User: The target is phosphohistidine phosphatase from Halomonas: MPRELLLLRHGKSDWSKPVCDMARPLKQRGKRGSRRMGAWLAREGRVPERILTSPAERARATAETCAKAMGLARDAVVIEASLYEAGPEALVQAVACCPAAVSRLMVVGHNPGLEALLVWLLPESPPVPDDGKLLPTASLARLTLDGPWSSLGAGKARLVEIQRVRELPADLP

The starting nanobody, numbered sequentially like the target, is: EVQLVESGGGLVQTGDSLRLSCAASGSAFALGRPAWFRQAPGKQRELVARVISEDIFLYADFAKVRFTISRDTAKQTVYLQMSSLRPEDTAVYYCAVDKYDDLYWGQGTQVTVSS

Predicted starting complex, target first:
């Protein structure tokens, strides 16, 4: 069975608070979007066995909210310090270190690193909607890999879908 | 405040090359990610090319072979080198920058490719 990689950009952040970037929280809209994305993944049978998240509050909250909506155990969410505003190299290293037994991995992180990783992994440019945004906040890219996590490389993945939170079915809880 | 000014458009013939330039105010291209879009008459605006990171770029299928985006961060300028132009490349070309999920647009420059 091919391995699946889910790239989830954190939800909409609250810029109204005078906090450092690491502590910047999600807006309520961002939290709701995270829950709806998790519920959608559960309904579609695409629940990851492990979630790696940046330690930034907005990313961790996205990951935890999504995991709760999917019914995942708390320990399925692993905070990975190297993912905070990571470039593609650090993201590749984190994914490459995923245990072989994991067949579906989610990474919750930040742009531009997530978009850069997505483009780098694909043999062809992904389709881009009219607004020119590849992976806006709370959007998820689902990719398949034919090899082990450690063999992750340029053009080695196939894009299955990109799901934006605003395009999720209205009947999600 | 982001201001983007495109230049270099014009009337050219099929097969010609053309280089578009976009000058940005302040540190727009140091703080954001530049892109080029185009809009042909009666069509929706579409991505041409986008800087994702220093070494990673996103191109539309029609642009992959014939167009190259580049930037000079010191000059706050982004370029689109277009080669082997075809009549279907006729459009208004817009410079854009992506800053924190907000897309900021230039006024556009007309490129017309005659048969």
């Amino acid at each position: 069975m091919p391995r699946e990689l889910l790239l989830l950009r954190h939800g909409k952040s609250d810029w109204s608070k005078p906090v450092c970037d690491m502590a910047r929280p999600l807006k309520q809209r961002g939290k709701r979007g995270s829950r709806r994305m998790g519920a959608w993944l559960a309904r579609e049978g695409r629940v990851p066995e492990r979630i790696l998240t940046s330690p930034a509050e907005r990313a961790r909250a996205t990951a935890e909210t999504c995991a709760k909506a999917m019914g995942l155990a708390r320990d399925a969410v692993v905070i990975e310090a190297s993912l905070y505003e990571a470039g593609p190299e650090a993201l590749v290293q984190a994914v490459a270190c995923c245990p072989a037994a994991v067949s579906r991995l989610m990474v919750v992180g930040h742009n531009p690193g997530l978009e850069a990783l997505l483009v780098w992994l694909l043999p062809e440019s992904p389709p881009v909607p009219d607004d020119g945004k590849l992976l806006p906040t709370a959007s998820l890219a689902r990719l398949t890999l034919d090899g082990p996590w450690s063999s992750l490389g340029a053009g080695k993945a196939r894009l299955v879908e990109i799901q934006r939170v605003r395009e999720l079915p209205a009947d999600l809880p | 405040e982001v201001q983007l000014v495109e230049s270099g458009g014009g009337l050219v013939q099929t097969g010609d090359s053309l280089r578009l330039s976009c000058a940005a105010s302040g540190s727009a291209f140091a703080l954001g990610r530049p892109a080029w879009f185009r809009q042909a008459p009666g069509k929706q605006r579409e991505l041409v090319a986008r800087v994702i990171s220093e070494d990673i770029f996103l191109y539309a299928d029609f642009a992959k072979v014939r167009f190259t985006i580049s930037r000079d961060t010191a000059k706050q300028t982004v370029y689109l080198q277009m080669s082997s132009l075809r009549p279907e490349d006729t459009a208004v070309y817009y410079c854009a920058v992506d800053k924190y999920d907000d897309l900021y647009w230039g006024q556009g420059t007309q490129v017309t490719v005659s048969s």

Every structure and outcome here is computed, and none comes from a measurement.

The first round is D101E in the binder's CDR3. Asp101 forms a salt bridge with target Arg9 and a backbone hydrogen bond to Lys133. How is the predicted favourability of binding affected?

Model: It goes up, and D101E enters the baseline. Glu101 trades those partners for hydrogen bonds to target Lys12 and Ser13, and rests against Lys12, Trp15 and Thr137. Its extra methylene probably helps the carboxylate settle against this loop.

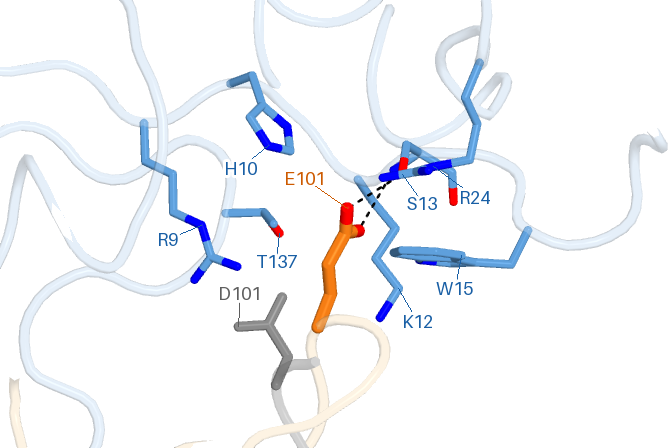
D101E, with the old side chain gray, the new one orange, and target residues including Arg9, Lys12, Ser13 and Trp15 blue. In every panel, a dashed line is a polar contact in that particular model; the description keeps to bonds found in a majority of the models.

User: Leu58 in CDR2 lies against target Pro126 and Val128. Tell me what L58T does to affinity.

Model: It lowers predicted affinity sharply, so Leu58 stays. No reliable bound arrangement emerges. Threonine is shorter and more polar, and may cover this nonpolar patch poorly.

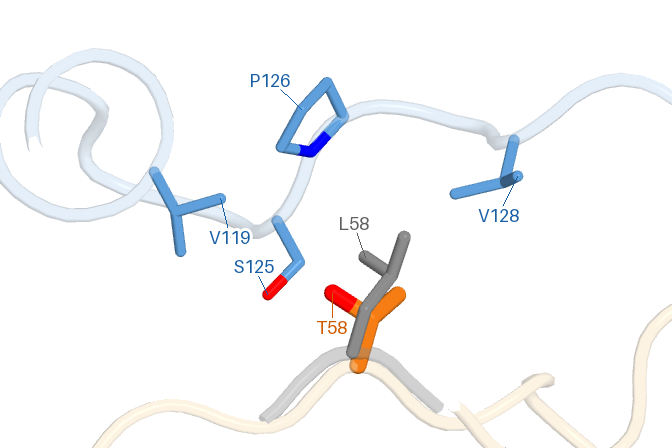
L58T beside target Val119, Ser125, Pro126 and Val128.

User: Arg33 in CDR1 touches target Pro112, pairs with Glu115 and sits near the like-charged Arg9. Does R33K weaken or strengthen binding?

Model: It weakens modelled binding, and the baseline stands. Lys33 only grazes Pro112 and makes no salt bridge, suggesting that it keeps the charge without the contacts that make it useful.

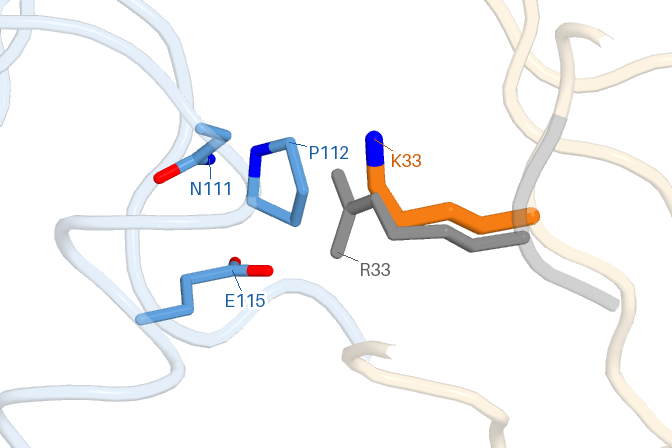
R33K beside target Asn111, Pro112 and Glu115.

User: Back at binder Leu58, next to target Pro126 and Val128, does L58K favour binding or disfavour it?

Model: It is predicted to disfavour it strongly and is dropped. Again the binder cannot be placed with confidence. With both a short polar and a long charged replacement faring badly, this position appears to need a hydrophobic side chain.

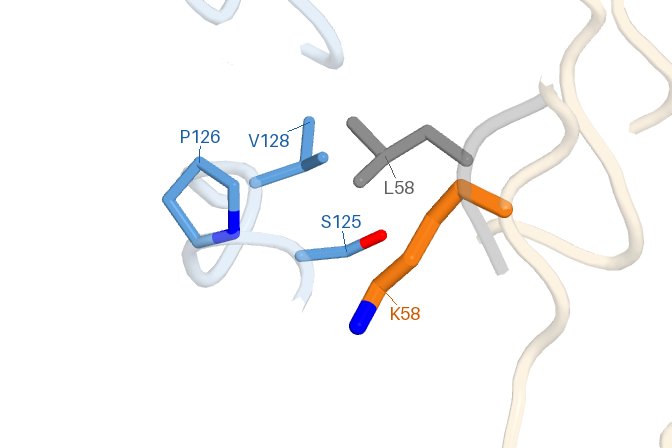
L58K beside target Ser125, Pro126 and Val128.

User: In CDR2, Arg50 pairs with target Glu115 and hydrogen-bonds to the Gly132 backbone, while Ile52 touches target Glu115 and Ala116. How do R50W and I52L together affect the favourability of binding?

Model: It goes down steeply in the prediction, and the pair is set aside. There is no trustworthy complex to inspect. A bulky tryptophan may disrupt arginine's polar contacts, but this round cannot separate the substitutions.

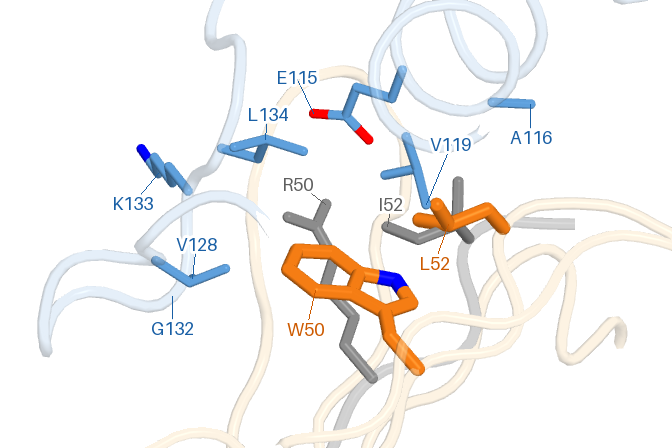
R50W and I52L with target residues including Glu115, Ala116 and Gly132.

User: Binder Tyr59 brushes target Val128, and binder Tyr100 leans on target Trp15. Tell me what Y59F with Y100I does to affinity.

Model: The pair greatly lowers computed affinity, so both tyrosines remain. Phe59 skims target Ser125, and Ile100 still meets Trp15. These modest changes do not explain so large a loss.

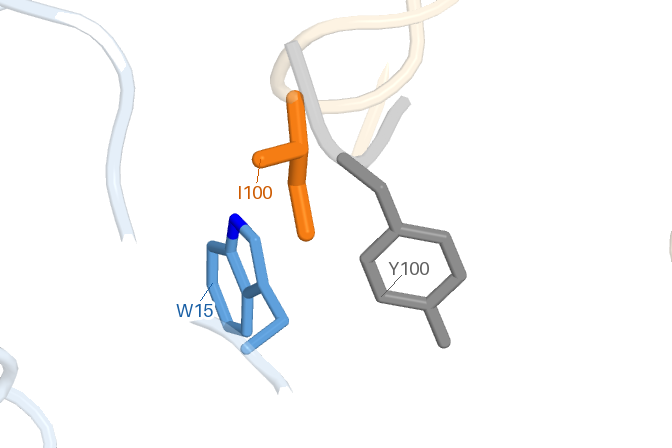
Y100I beside target Trp15.

User: Leu103 in CDR3 contacts target Lys133. Does L103I weaken or strengthen binding?

Model: It strengthens predicted binding and joins the baseline. Ile103 touches target Gly132 as well as Lys133, although binder Arg50 loses its salt bridge to target Glu115. Branching closer to the backbone may fit this loop better.

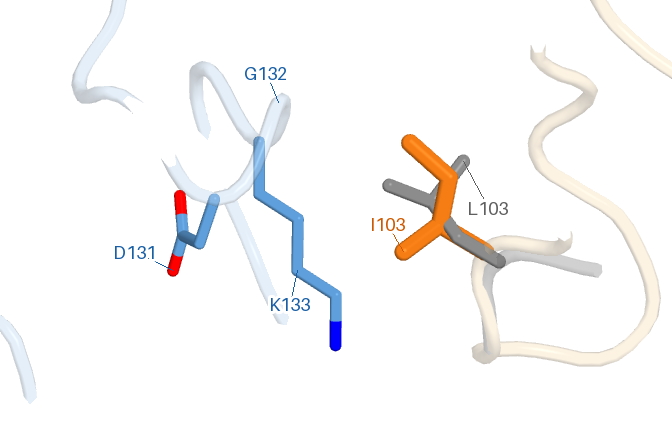
L103I beside target Asp131, Gly132 and Lys133.

User: Binder Arg33 now touches target Pro112 and remains near Arg9, while binder Ile103 meets target Gly132 and Lys133. Do R33S and I103D favour binding or disfavour it?

Model: They favour it in the model, and both are carried forward. Ser33 has no stable target contact, while Asp103 forms a salt bridge with Lys133. Nearby, binder Phe37, Leu47 and Leu58 gain contacts with target Asp131, Gly132 and Leu134 respectively. The new charge pair and less repulsion at Arg9 could both help, but neither substitution can be credited alone.

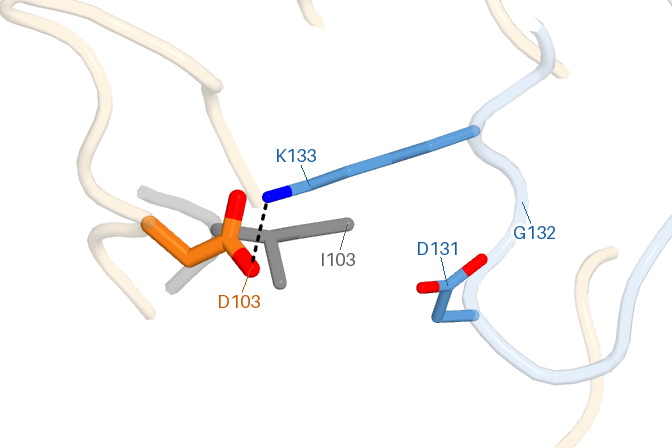
I103D beside target Asp131, Gly132 and Lys133.

User: On a target helix, Glu115 and Ala116 meet binder Ile52, and Ala116 and Val119 meet binder Ile56. How is the favourability of binding affected by I52K with I56T?

Model: It is predicted to fall a long way, and neither is kept. The variant finds no dependable binding position. Putting charged and polar groups over Ala116 and Val119 probably spoils a hydrophobic contact, though each substitution's share is unknown.

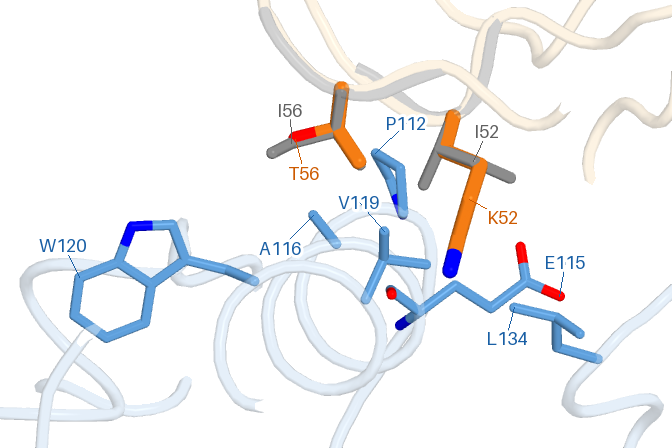
I52K and I56T laid onto the earlier design's pose, with target residues including Glu115, Ala116 and Val119.

User: Binder Glu101 hydrogen-bonds to target Lys12, Ser13 and Trp15 and touches Thr137. Tell me what the reversal E101D does to affinity.

Model: It lowers expected affinity, so Glu101 stays. Asp101 keeps those hydrogen bonds and pairs with target Arg9, but binder Asp102 loses its salt bridge to Lys12. The shorter side chain may pull CDR3 into a less suitable position, consistent with the first round.

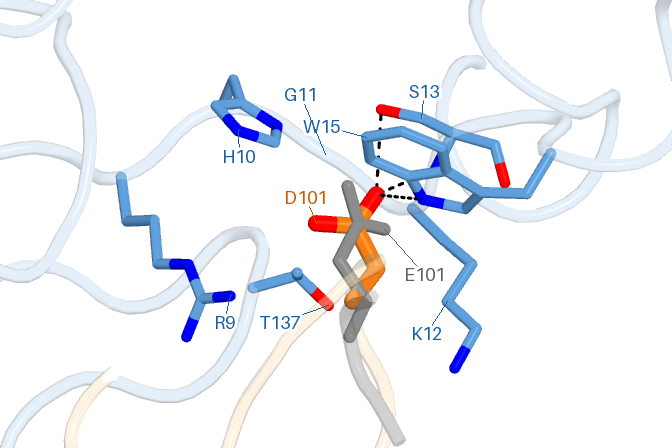
E101D with target residues including Arg9, Lys12, Ser13 and Trp15.

User: Ser53 in CDR2 only just reaches target Ala116. Does S53L weaken or strengthen binding?

Model: Neither; predicted binding is about steady, and the baseline keeps serine. Leu53 sits against target Pro88 and Ala116, while binder Phe37 loses contact with target Gly132. The gain and loss may cancel.

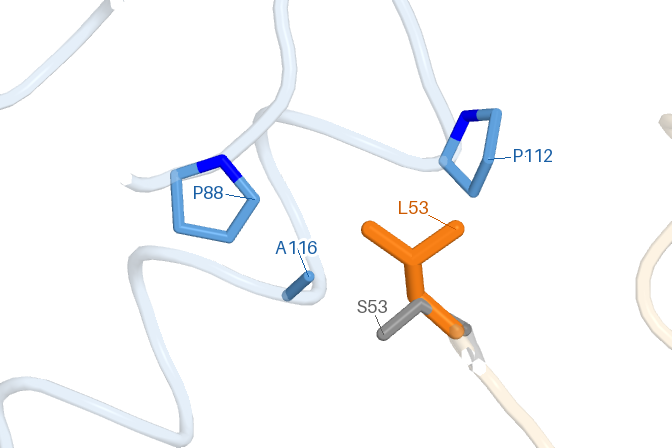
S53L beside target Pro88, Pro112 and Ala116.

User: Binder Asp102 has that salt bridge to target Lys12. Does D102Y favour binding or disfavour it?

Model: Neither, it seems from the prediction, so Asp102 remains. Tyr102 lies against target Trp15 instead, and aromatic contact plausibly makes up for the missing charge pair.

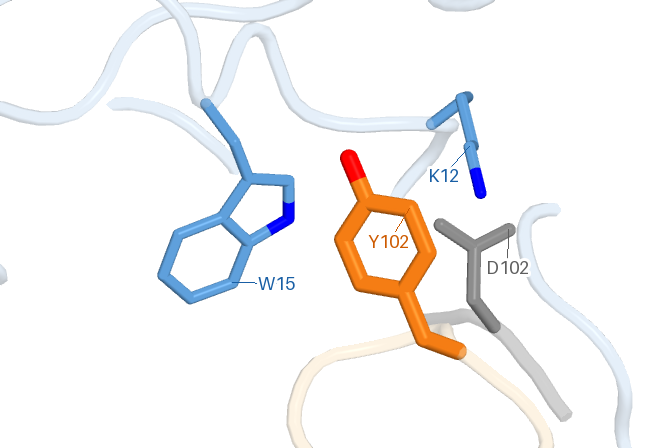
D102Y beside target Lys12 and Trp15.

User: Binder Ile56 covers target Ala116 and Val119, and binder Tyr59 lightly contacts target Val128. How do I56D and Y59M affect the favourability of binding?

Model: It drops greatly in the model, and the baseline is unchanged. Asp56 retains only a glancing contact with Ala116, while Met59 brushes Val128 much as tyrosine does. A carboxylate facing a nonpolar helix surface is the likelier cause, although it is not tested alone.

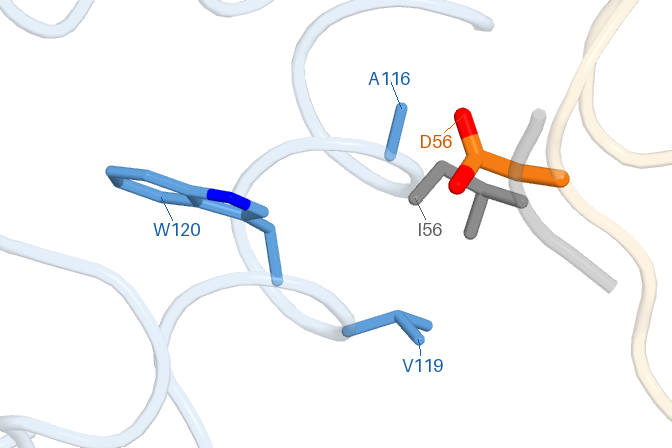
I56D beside target Ala116, Val119 and Trp120.

User: Binder Ile52 rests on target Glu115 and Ala116. Tell me what I52L alone does to affinity.

Model: It raises predicted affinity and becomes part of the baseline. Leu52 keeps both contacts and adds target Val119. Binder Ser53 and Ile56 also settle against target Pro88, and binder Glu101 against target His10. Leucine's shape seems to seat the binder better, which points to R50W, or the combination, as the trouble in the fifth round.

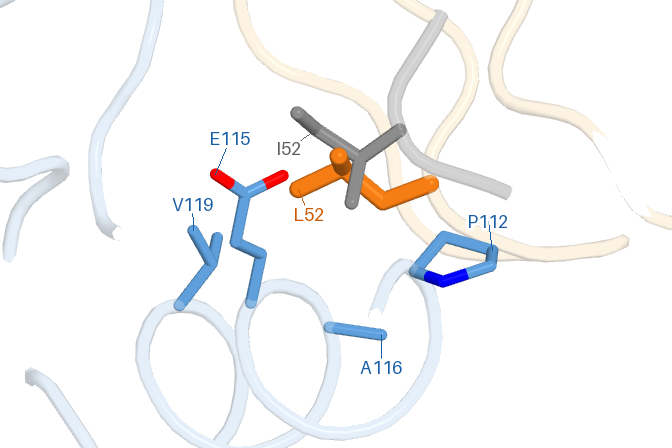
I52L beside target Pro112, Glu115, Ala116 and Val119.

User: Leu31 in CDR1 grazes target Glu85 and Pro112. Binder Tyr100 lies against target Trp15 and makes a backbone hydrogen bond to it. Do L31N and Y100L weaken or strengthen binding?

Model: Neither; computed binding holds roughly level, and the pair is not adopted. Asn31 stays just as peripheral, and Leu100 touches Trp15 without the hydrogen bond. An aromatic ring may therefore be dispensable at position 100, at least in this pairing.

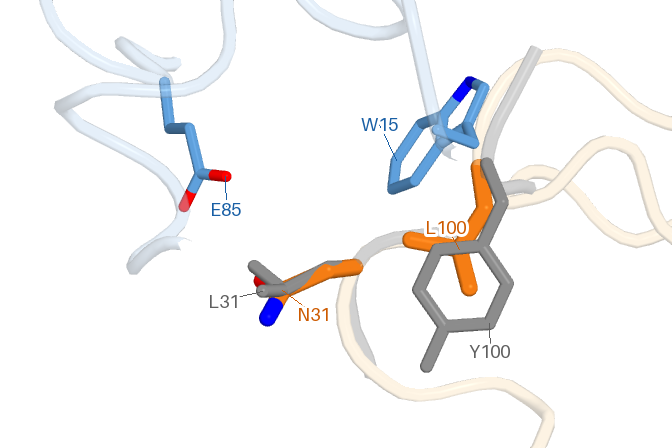
L31N and Y100L with target Trp15 and Glu85.

User: Binder Ile56 now contacts target Pro88, Ala116, Val119 and Trp120. Does I56K favour binding or disfavour it?

Model: It is expected to disfavour it, so isoleucine stays. Lys56 holds on to Trp120 alone. A flexible, charged chain probably fills this hydrophobic patch poorly, in keeping with the variants carrying threonine or aspartate here.

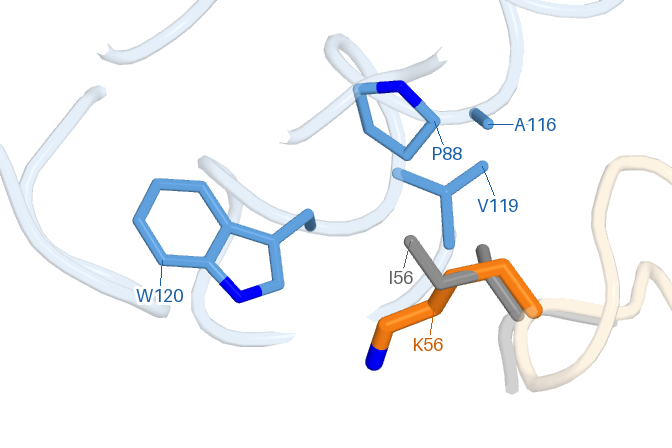
I56K beside target Pro88, Ala116, Val119 and Trp120.

User: Binder Leu52 spans target Glu115, Ala116 and Val119. How is the favourability of binding affected by L52V?

Model: It goes down sharply in the prediction, and Leu52 is retained. Val52 misses Val119, binder Ser53 and Ile56 lose target Pro88, and binder Phe37 loses target Gly132. Binder Arg50 regains its salt bridge to Glu115, and binder Glu101 a hydrogen bond to target Trp15, but these apparently cannot offset valine's shorter reach.

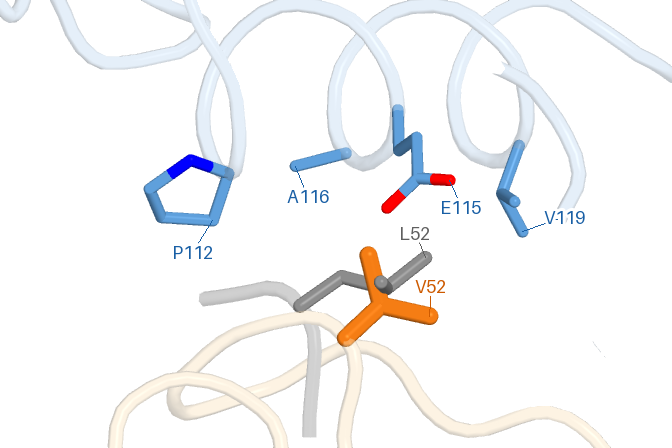
L52V beside target Pro112, Glu115, Ala116 and Val119.

User: Which design is best overall, and what does this target want from a binder?

Model: The best carries R33S, I52L, D101E and L103D relative to the start. It is predicted to bind far better, with a confidently modelled interface: EVQLVESGGGLVQTGDSLRLSCAASGSAFALGSPAWFRQAPGKQRELVARVLSEDIFLYADFAKVRFTISRDTAKQTVYLQMSSLRPEDTAVYYCAVDKYEDDYWGQGTQVTVSS

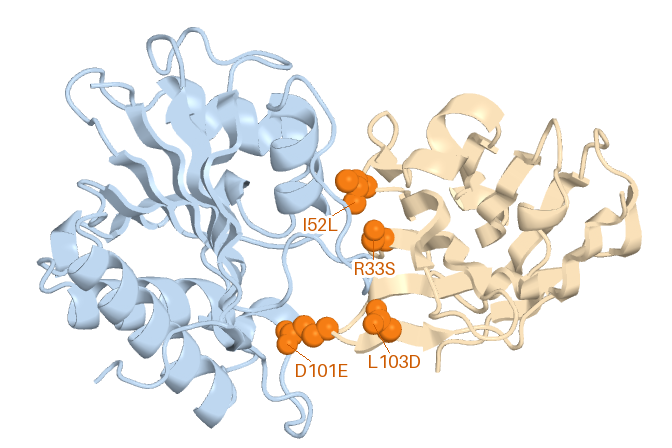
The whole final complex, with the target pale blue, the binder pale orange and side chains that differ from the start as orange spheres.

The predictions favour hydrophobic CDR2 side chains of the right shape: Leu52 and Ile56 over target Ala116 and Val119, and Leu58 against target Val128 and Leu134. The binder's Phe37, Leu47 and Arg50 complete this surface around target Gly132.

In CDR3 they favour glutamate over aspartate at 101, hydrogen-bonded to target Lys12 and Ser13. Binder Tyr100 covers target Trp15, and binder Asp102 pairs with target Lys12, though tyrosine serves about equally at 102. Binder Asp103 pairs with target Lys133, with its benefit seen only alongside Ser33.

They argue against polar or charged residues at binder positions 56 and 58 and a short side chain at 52, and less directly against lysine at 52 or tryptophan at 50. An added salt bridge is no guarantee of better predicted binding when it comes with looser hydrophobic packing.